# Shaping a minibinder against prefoldin subunit alpha

This site on prefoldin subunit alpha from Methanosarcinaceae poses a problem of mixed chemistry. Greasy methionine and valine side chains lie among polar and charged groups, so a binder that covers the former may also strip water from the latter. Which side chains suit such a surface?

Target sequence: MADMNGQDPRVLANQHREFQKRAEMVQQQMSMVQISLEDCNRAINTIDELNTVSAGSEIMFPIGSGSFIYANISHTDKAVVDIGAGLTVERPLPEAKEILQRRREKLTTALDNMNNTLAQLSQQMQAIESFLAKLQQPQGNAGSQ

Starting minibinder, 63 residues: STAIERSLRAQIAANKIKLAKLKIAHQQAKDMGSAKSTVEVLQDLIDETKNKIAILKEQLAAQ

Predicted complex (target, then binder):
């Protein structure tokens, strides 16, 4: 990519389009992972709140958009969590939180990798854009030695 | 019961759309040579969404 001298401008334009498509794909992947990270954080926060609640207690359960419903908690000592491979298991709250914290770490690592990929694609696209912009300018330094 | 059935059907439909988007994102990540952790996370999200759909379908069948 850094060696663009002698390249056909049509080939460079096609490469720019391919990088742009890849960047859009990464942004879509990031969106899906970010939604899951937000869900994971909310689940961890809810487990922390359960430590302050007795079984049978009335709580306000969040349903999104800053809205709640009233509910009575039947169990405050355990949660049912997804552990991967299509399996859902019942675990004591400390173990359930630990599972979700490890999931949060995996999601965060994936987002970091996606951000790095997006930064690399952006740099490659800027390099092509700068080079093609120079080709559209009058050649003012052709006789300079 | 009918309202519950409509809610369950809507949730199933929404999760099927999410699953389709996740499958596309997962295949794109593999094709791009993305990091192993990225591909694995997208696969984990696919598995989670499939399991949620299965649970919702069981609840619907119990209506």
């Amino acid at each position: 990519m850094a060696d663009m001298n002698g390249q056909d401008p049509r080939v460079l334009a096609n490469q720019h389009r391919e990088f742009q498509k890849r960047a859009e794909m990464v942004q879509q992947q990031m969106s899906m992972v970010q939604i899951s990270l937000e869900d994971c954080n909310r689940a961890i926060n809810t487990i922390d709140e359960l430590n302050t609640v007795s079984a049978g207690s009335e709580i306000m359960f969040p349903i999104g958009s800053g809205s709640f419903i009233y509910a009575n908690i039947s169990h405050t000592d355990k949660a049912v969590v997804d552990i991967g491979a299509g399996l859902t298991v019942e675990r004591p709250l400390p173990e359930a939180k630990e599972i979700l914290q490890r999931r949060r770490e995996k999601l965060t690592t994936a987002l970091d990798n996606m951000n790095n990929t997006l930064a690399q694609l952006s740099q490659q696209m800027q390099a092509i854009e700068s080079f093609l912009a120079k080709l559209q300018q009058p050649q003012g330094n052709a006789g300079s030695q | 019961s009918t309202a519950i059935e409509r809610s369950l059907r809507a949730q199933i439909a929404a999760n099927k759309i999410k699953l389709a988007k996740l499958k596309i994102a997962h295949q794109q990540a593999k094709d791009m040579g993305s990091a192993k952790s990225t591909v694995e996370v997208l696969q984990d999200l696919i598995d989670e969404t499939k399991n949620k759909i299965a649970i919702l379908k069981e609840q619907l069948a119990a209506q």

All structures and effects on binding here are computed by a model rather than measured. Each candidate is made from the best design so far, called the parent, and compared with it. Changes are always in the binder.

## Candidate 1: p.Ile55Asn

Q: Does binding survive p.Ile55Asn intact?

A: Yes, predicted binding is about the same. Binder Ile55, on helix 2, only grazes target Thr88, and asparagine finds no steady partner. There seems to be little contact to lose here, and the parent stays.

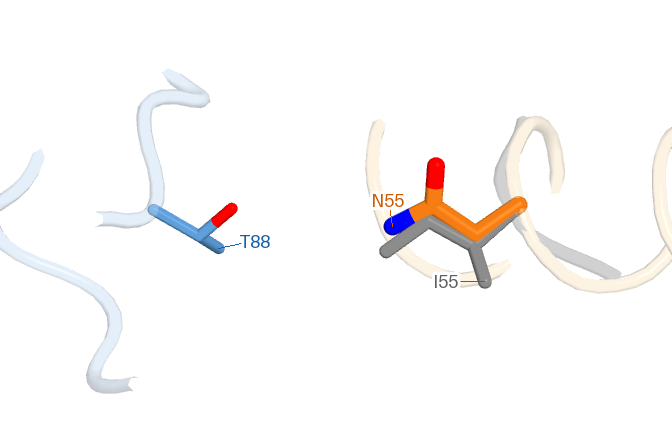
Binder change p.Ile55Asn beside target Thr88, with the old side chain gray, the new one orange and the target blue. Throughout, dashed lines are the polar contacts of just the one model drawn; the text follows the consensus of the predictions, so the two can differ.

## Candidate 2: p.Gln28Tyr and p.Asp47Met

Q: How does the variant with p.Gln28Tyr and p.Asp47Met stack up against the parent on binding?

A: Behind it, the model predicts. Binder Gln28, on helix 1, rests against target Met25, while binder Asp47, on helix 2, brushes target Gly86. With bulkier, greasier residues at both positions, the binder cannot be placed reliably, so the contacts cannot explain the loss. Neither change is kept.

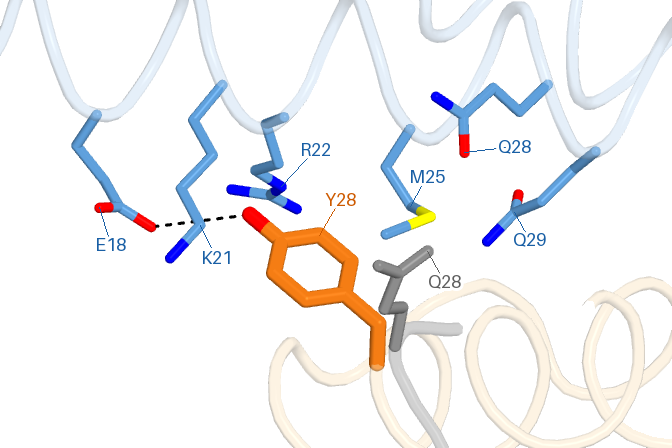
Binder change p.Gln28Tyr with target residues including Arg22, Met25 and Gln29.

## Candidate 3: p.Met32Asp

Q: The change p.Met32Asp would impair recognition of the target. True?

A: True, recognition is predicted to suffer. The binder's Met32, on helix 1, lies across target Arg22, Met25 and Val26. Aspartate is shorter and charged, and probably cannot replace that nonpolar packing, even with an arginine nearby. Its own contacts are uncertain, and methionine stays.

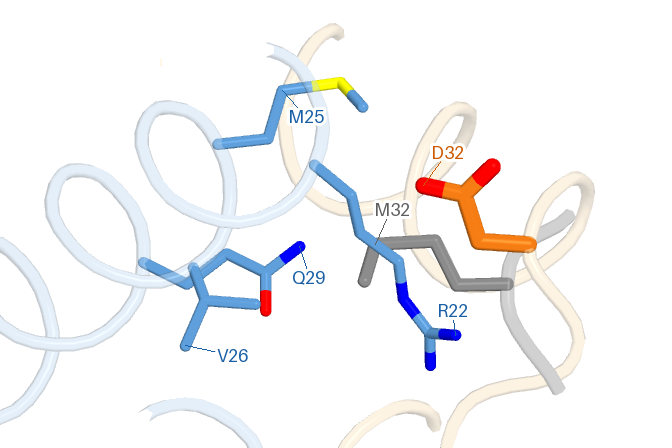
Binder change p.Met32Asp with target Arg22, Met25, Val26 and Gln29.

## Candidate 4: p.Leu42Ile and p.Glu48Lys

Q: Does binding come through p.Leu42Ile and p.Glu48Lys intact?

A: No, predicted binding weakens. On helix 2, binder Leu42 skims target Gln29 and Val33, and binder Glu48 forms a salt bridge with target Arg103 while sitting close to the like-charged Asp82. Lysine might simply trade one repulsion for another, but the modelled complex is unreliable and either change could be responsible. The parent stays.

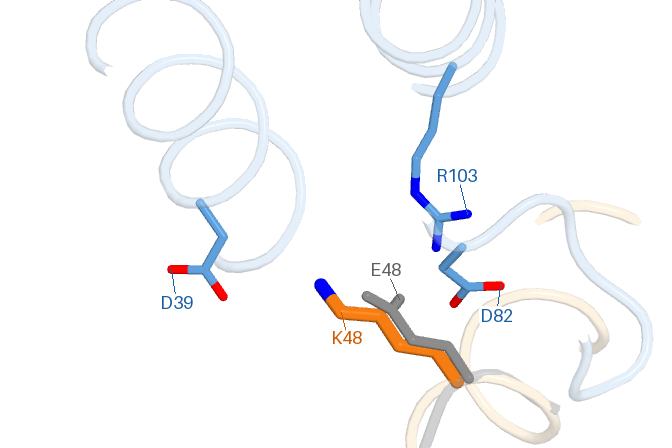
Binder change p.Glu48Lys with target Asp39, Asp82 and Arg103.

## Candidate 5: p.Thr38Val

Q: How does the p.Thr38Val variant compare with the parent on binding?

A: Far ahead of it in the prediction. Binder Thr38, on helix 2, touches target Met114; valine keeps that contact and adds target Ala110, although binder Met32 slips off target Val26. Valine has nearly the shape of threonine, with a methyl in place of the hydroxyl, which probably suits these nonpolar neighbours better. This candidate becomes the parent.

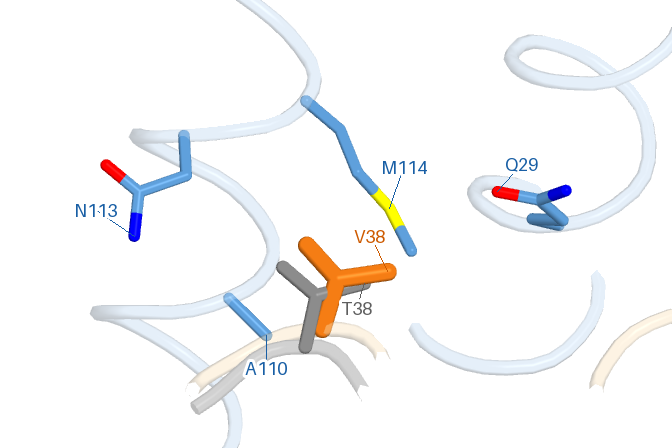
Binder change p.Thr38Val with target Gln29, Ala110, Asn113 and Met114.

## Candidate 6: p.Val38Ser and p.Val41Gln

Q: Together, p.Val38Ser and p.Val41Gln would impair recognition. True?

A: True, and the predicted loss is large. Binder Val38 covers target Ala110 and Met114, while binder Val41, a helical turn along, nestles among target Val33, Lys106, Leu107 and Ala110. Making both polar probably undermines a hydrophobic core, though the model settles on no trustworthy arrangement. Both valines stay.

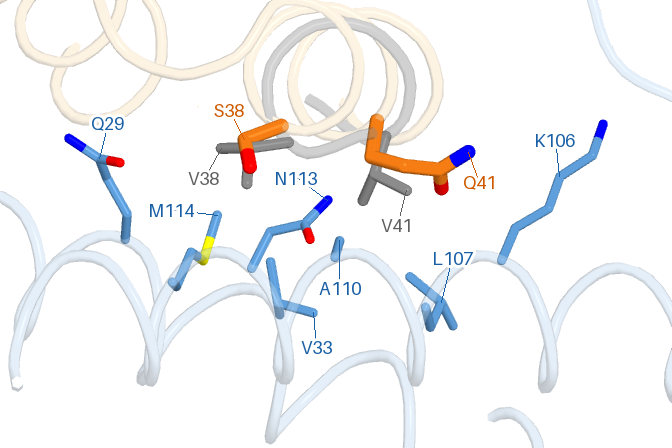
Binder changes p.Val41Gln and p.Val38Ser with target residues including Val33, Leu107, Ala110 and Met114.

## Candidate 7: p.Met32Tyr and p.Val41Phe

Q: Does binding survive p.Met32Tyr and p.Val41Phe intact?

A: No, modelled binding weakens sharply. In the parent, binder Met32 meets target Arg22 and Met25, and binder Val41 fits among target Val33, Lys106, Leu107 and Ala110. Rigid aromatic rings may be too bulky at one or both spots, but where they would sit is unclear. The pair is dropped.

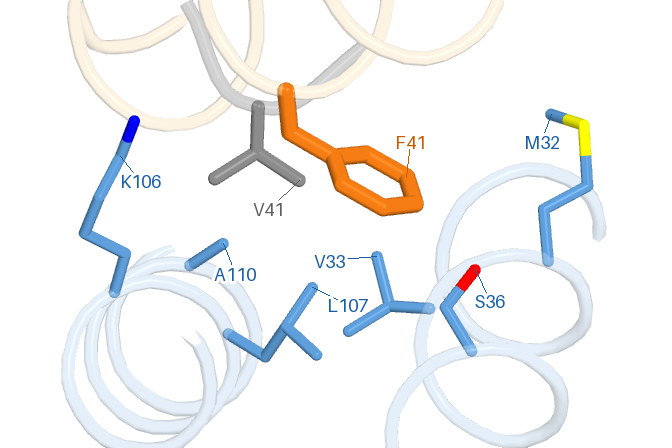
Binder change p.Val41Phe with target residues including Val33, Lys106, Leu107 and Ala110.

## Candidate 8: p.Ala29Ser and p.Glu48Asn

Q: Where does the variant with p.Ala29Ser and p.Glu48Asn stand against the parent?

A: Roughly level in predicted binding. Binder position 29, on helix 1, hardly reaches target Gln29 as either alanine or serine. Binder Asn48 stays against target Asp82 without glutamate's negative charge, yet relieving that repulsion brings no clear gain in this pairing. The parent is unchanged.

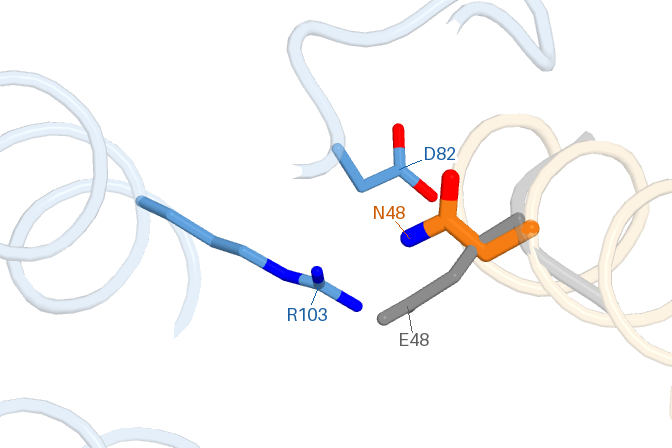
Binder change p.Glu48Asn with target Asp82 and Arg103.

## Candidate 9: p.Leu42Phe and p.Ala54Lys

Q: Combining p.Leu42Phe with p.Ala54Lys would impair recognition. True?

A: Not true; recognition is predicted to improve. Binder Leu42 leans on target Gln29, whereas phenylalanine spreads across target Gln29, Met32, Val33 and Met114. The binder's own Met32 also regains target Val26. Binder position 54, on helix 2, has no steady contact before or after. The ring's wider nonpolar coverage is a plausible explanation, though neither change is tested alone. Both enter the new parent.

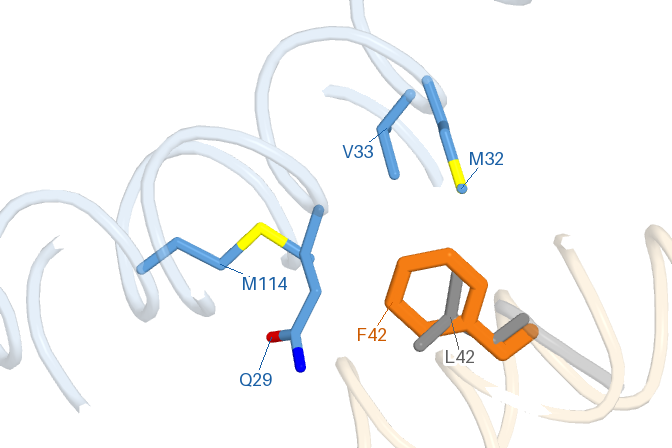
Binder change p.Leu42Phe with target Gln29, Met32, Val33 and Met114.

## Candidate 10: p.Val41Phe and p.Glu48Gln

Q: Does binding hold up under p.Val41Phe and p.Glu48Gln?

A: No, it is predicted to weaken greatly. Binder Phe41 keeps target Val33 and Leu107 but exchanges Lys106 and Ala110 for target Met32 and Ser36. Neighbouring binder Phe42 loses target Val33, which suggests crowding. Binder Gln48 still touches target Asp82 but gives up the salt bridge to Arg103, so both changes may contribute. Neither is kept.

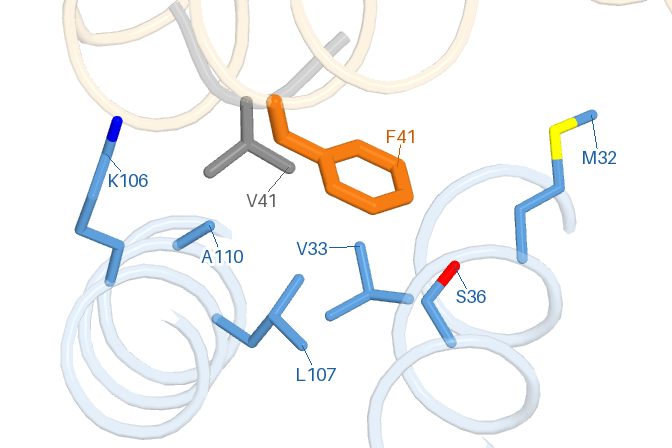
Binder change p.Val41Phe with target Met32, Val33, Ser36, Lys106, Leu107 and Ala110.

## Candidate 11: p.Ala25Gln and p.Ala35Gln

Q: How does the variant with p.Ala25Gln and p.Ala35Gln stack up against the parent?

A: Behind it on computed binding. On helix 1, binder Gln25 adds target Gln29 to alanine's contact with target Met32. In the binder's loop, Gln35 keeps alanine's contact with target Asn113 and adds a hydrogen bond. However, binder Phe42 loses target Met32 and Met114, and binder Met32 loses target Val26. The longer side chains may disturb more valuable packing, and the alanines stay.

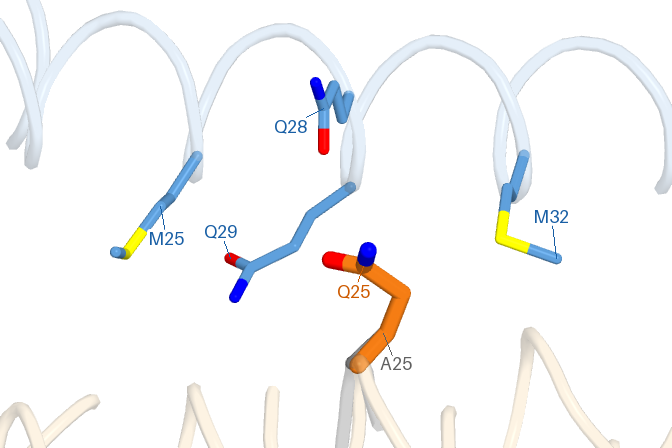
Binder change p.Ala25Gln with target Met25, Gln28, Gln29 and Met32.

## Candidate 12: p.Phe42Tyr

Q: The change p.Phe42Tyr would impair recognition of the target. True?

A: True, and severely so in the model. Binder Tyr42 touches the same target residues as phenylalanine (Gln29, Met32, Val33 and Met114) and even hydrogen-bonds to the backbone of Gln29. The contacts alone do not explain the drop. One possibility is that taking the hydroxyl out of water costs more than the new bond repays. Phenylalanine stays.

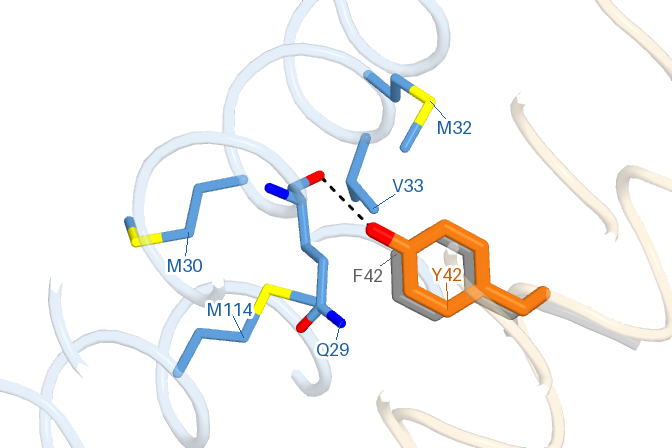
Binder change p.Phe42Tyr with target Gln29, Met30, Met32, Val33 and Met114.

## Candidate 13: p.Ala35Tyr and p.Phe42Thr

Q: Does binding survive p.Ala35Tyr and p.Phe42Thr intact?

A: No, it is expected to weaken. Binder Tyr35 rests on target Asn113, as alanine does, but binder Thr42 holds none of the ring's contacts. The salt bridge from binder Asp44 to target Lys106 also goes. Threonine is probably too short here, and gains elsewhere, such as binder Leu45 reaching target Val33, apparently fail to compensate. The parent stays.

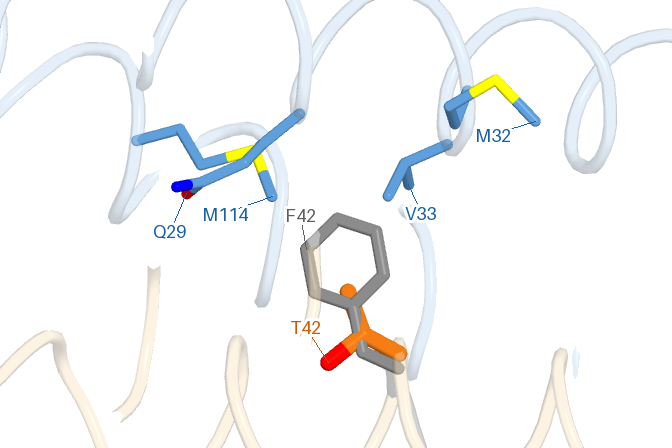
Binder change p.Phe42Thr with target Gln29, Met32, Val33 and Met114.

## Candidate 14: p.Glu48Leu and p.Ile55Asn

Q: How does the variant with p.Glu48Leu and p.Ile55Asn fare against the parent?

A: It comes out ahead on predicted binding. Binder Leu48 lies against target Asp82 and Arg103, shedding glutamate's repulsion along with its salt bridge. Binder Asn55 hydrogen-bonds to target Thr88, which isoleucine only grazes. Further hydrogen bonds join binder Asn51 to target Asp82 and binder Lys54 to the backbone of target Gly86.

On its own in the starting design, p.Ile55Asn makes little difference, so the gain may come from leucine or from these neighbours working together. Both changes pass into the new parent.

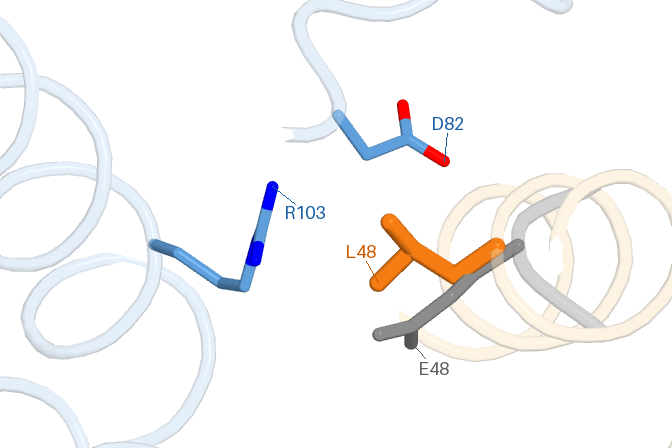
Binder change p.Glu48Leu with target Asp82 and Arg103.

## Candidate 15: p.Gln28His and p.Val38Ser

Q: Together, p.Gln28His and p.Val38Ser would impair recognition. True?

A: True, predicted recognition falls steeply. Binder His28 preserves glutamine's contact with target Met25, but binder Ser38 only skims target Ala110, Asn113 and Met114, losing valine's packing. Binder Ala25, Ala35 and Val41 also lose contacts. A small polar residue at position 38 is the likelier cause, given valine's advantage over threonine, although histidine may contribute. Both changes are dropped.

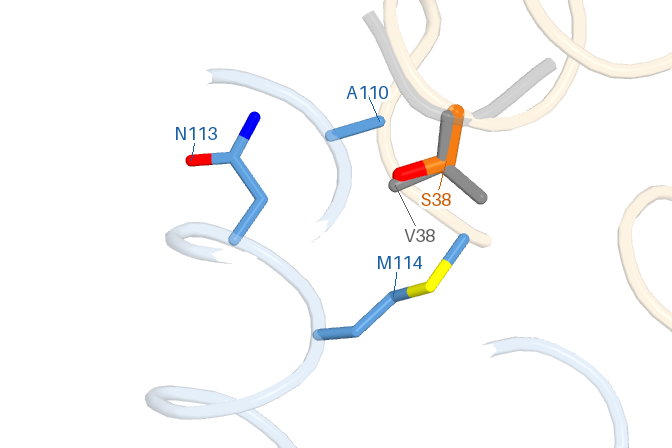
Binder change p.Val38Ser with target Ala110, Asn113 and Met114.

## Candidate 16: p.Lys21Arg and p.Leu45Ile

Q: Does binding come through p.Lys21Arg and p.Leu45Ile intact?

A: Yes, modelled binding holds about steady. At binder position 21, on helix 1, arginine brushes target Met32 just as lysine does. On helix 2, binder Ile45 keeps leucine's contact with target Ser36 and adds Val33 and Leu107. Both swaps conserve the chemistry, and the extra contacts bring no clear benefit. The parent stays.

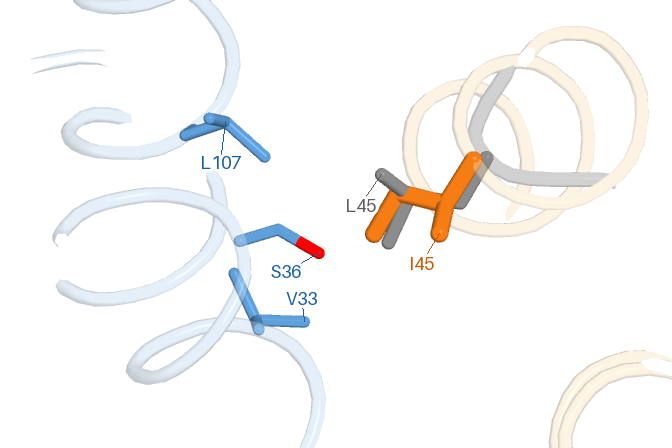
Binder change p.Leu45Ile with target Val33, Ser36 and Leu107.

## Candidate 17: p.Leu48Glu and p.Lys54Ile

Q: Pairing p.Leu48Glu with p.Lys54Ile would impair recognition. True?

A: True, according to the model. In place of leucine's packing, binder Glu48 restores both the salt bridge to target Arg103 and the like charge beside Asp82. Binder Ile54 cannot make lysine's hydrogen bond to the backbone of target Gly86, and binder Asn51 loses its bond to target Thr88. Repulsion and lost hydrogen bonds may both matter. Neither change is kept.

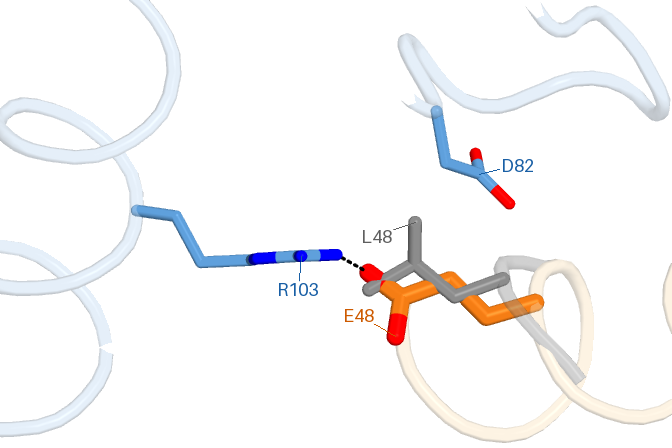
Binder change p.Leu48Glu with target Asp82 and Arg103.

## Candidate 18: p.Lys21Ile

Q: How does the p.Lys21Ile variant stack up against the parent on binding?

A: Behind it in the prediction. Binder Lys21 scarcely reaches target Met32, while isoleucine settles against it. That looks like a good nonpolar match, so the contacts leave this loss unexplained. Lysine stays.

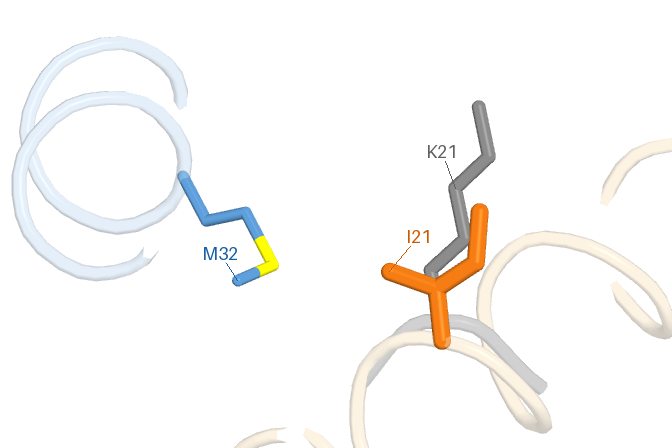
Binder change p.Lys21Ile with target Met32.

## What this target wants from a binder

The best design overall is candidate 14, which carries p.Thr38Val, p.Leu42Phe, p.Glu48Leu, p.Ala54Lys and p.Ile55Asn. Its predicted binding is far better than that of the start, and its interface is modelled with confidence.

Final sequence: STAIERSLRAQIAANKIKLAKLKIAHQQAKDMGSAKSVVEVFQDLIDLTKNKIKNLKEQLAAQ

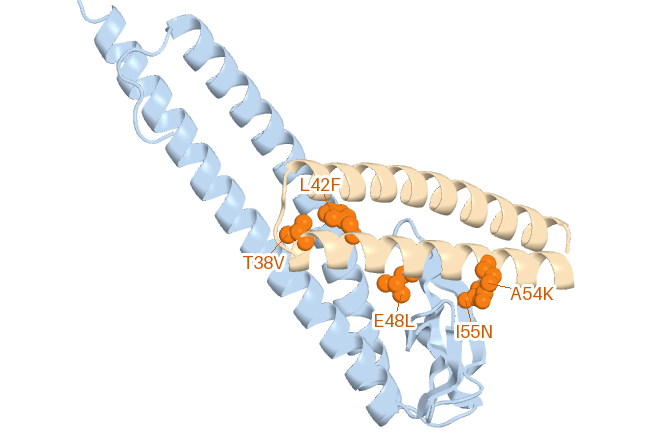
The whole final complex, with the target pale blue, the binder pale orange and the side chains that differ from the start as orange spheres.

The predictions favor a closely fitted nonpolar core on the binder's helix 2. Val38 covers target Ala110 and Met114, Val41 sits among target Val33, Lys106, Leu107 and Ala110, and Phe42 lies across target Gln29, Met32 and Val33. Single changes give the clearest evidence: valine far outranks threonine at position 38, and phenylalanine far outranks tyrosine at 42. On helix 1, binder position 32 does better with methionine than aspartate against target Arg22, Met25 and Val26.

Beyond that core, the favored design sets an uncharged Leu48 against target Asp82 and Arg103. Binder Asn51, Lys54 and Asn55 supply hydrogen bonds to the target patch formed by Asp82, Gly86 and Thr88. Binder Ser37 bonds to target Asn113, and binder Asp44 pairs with target Lys106, though the separate worth of these contacts is unresolved.

The predictions argue against hydroxyl groups at binder positions 38 and 42, aspartate at 32 and isoleucine at 21. From paired changes only, they also disfavor a bulky or polar residue at 41 and glutamines at 25 and 35. Extra contacts do not reliably improve modelled binding, which fares best with nonpolar side chains of fitting size in the core and polar partners around it.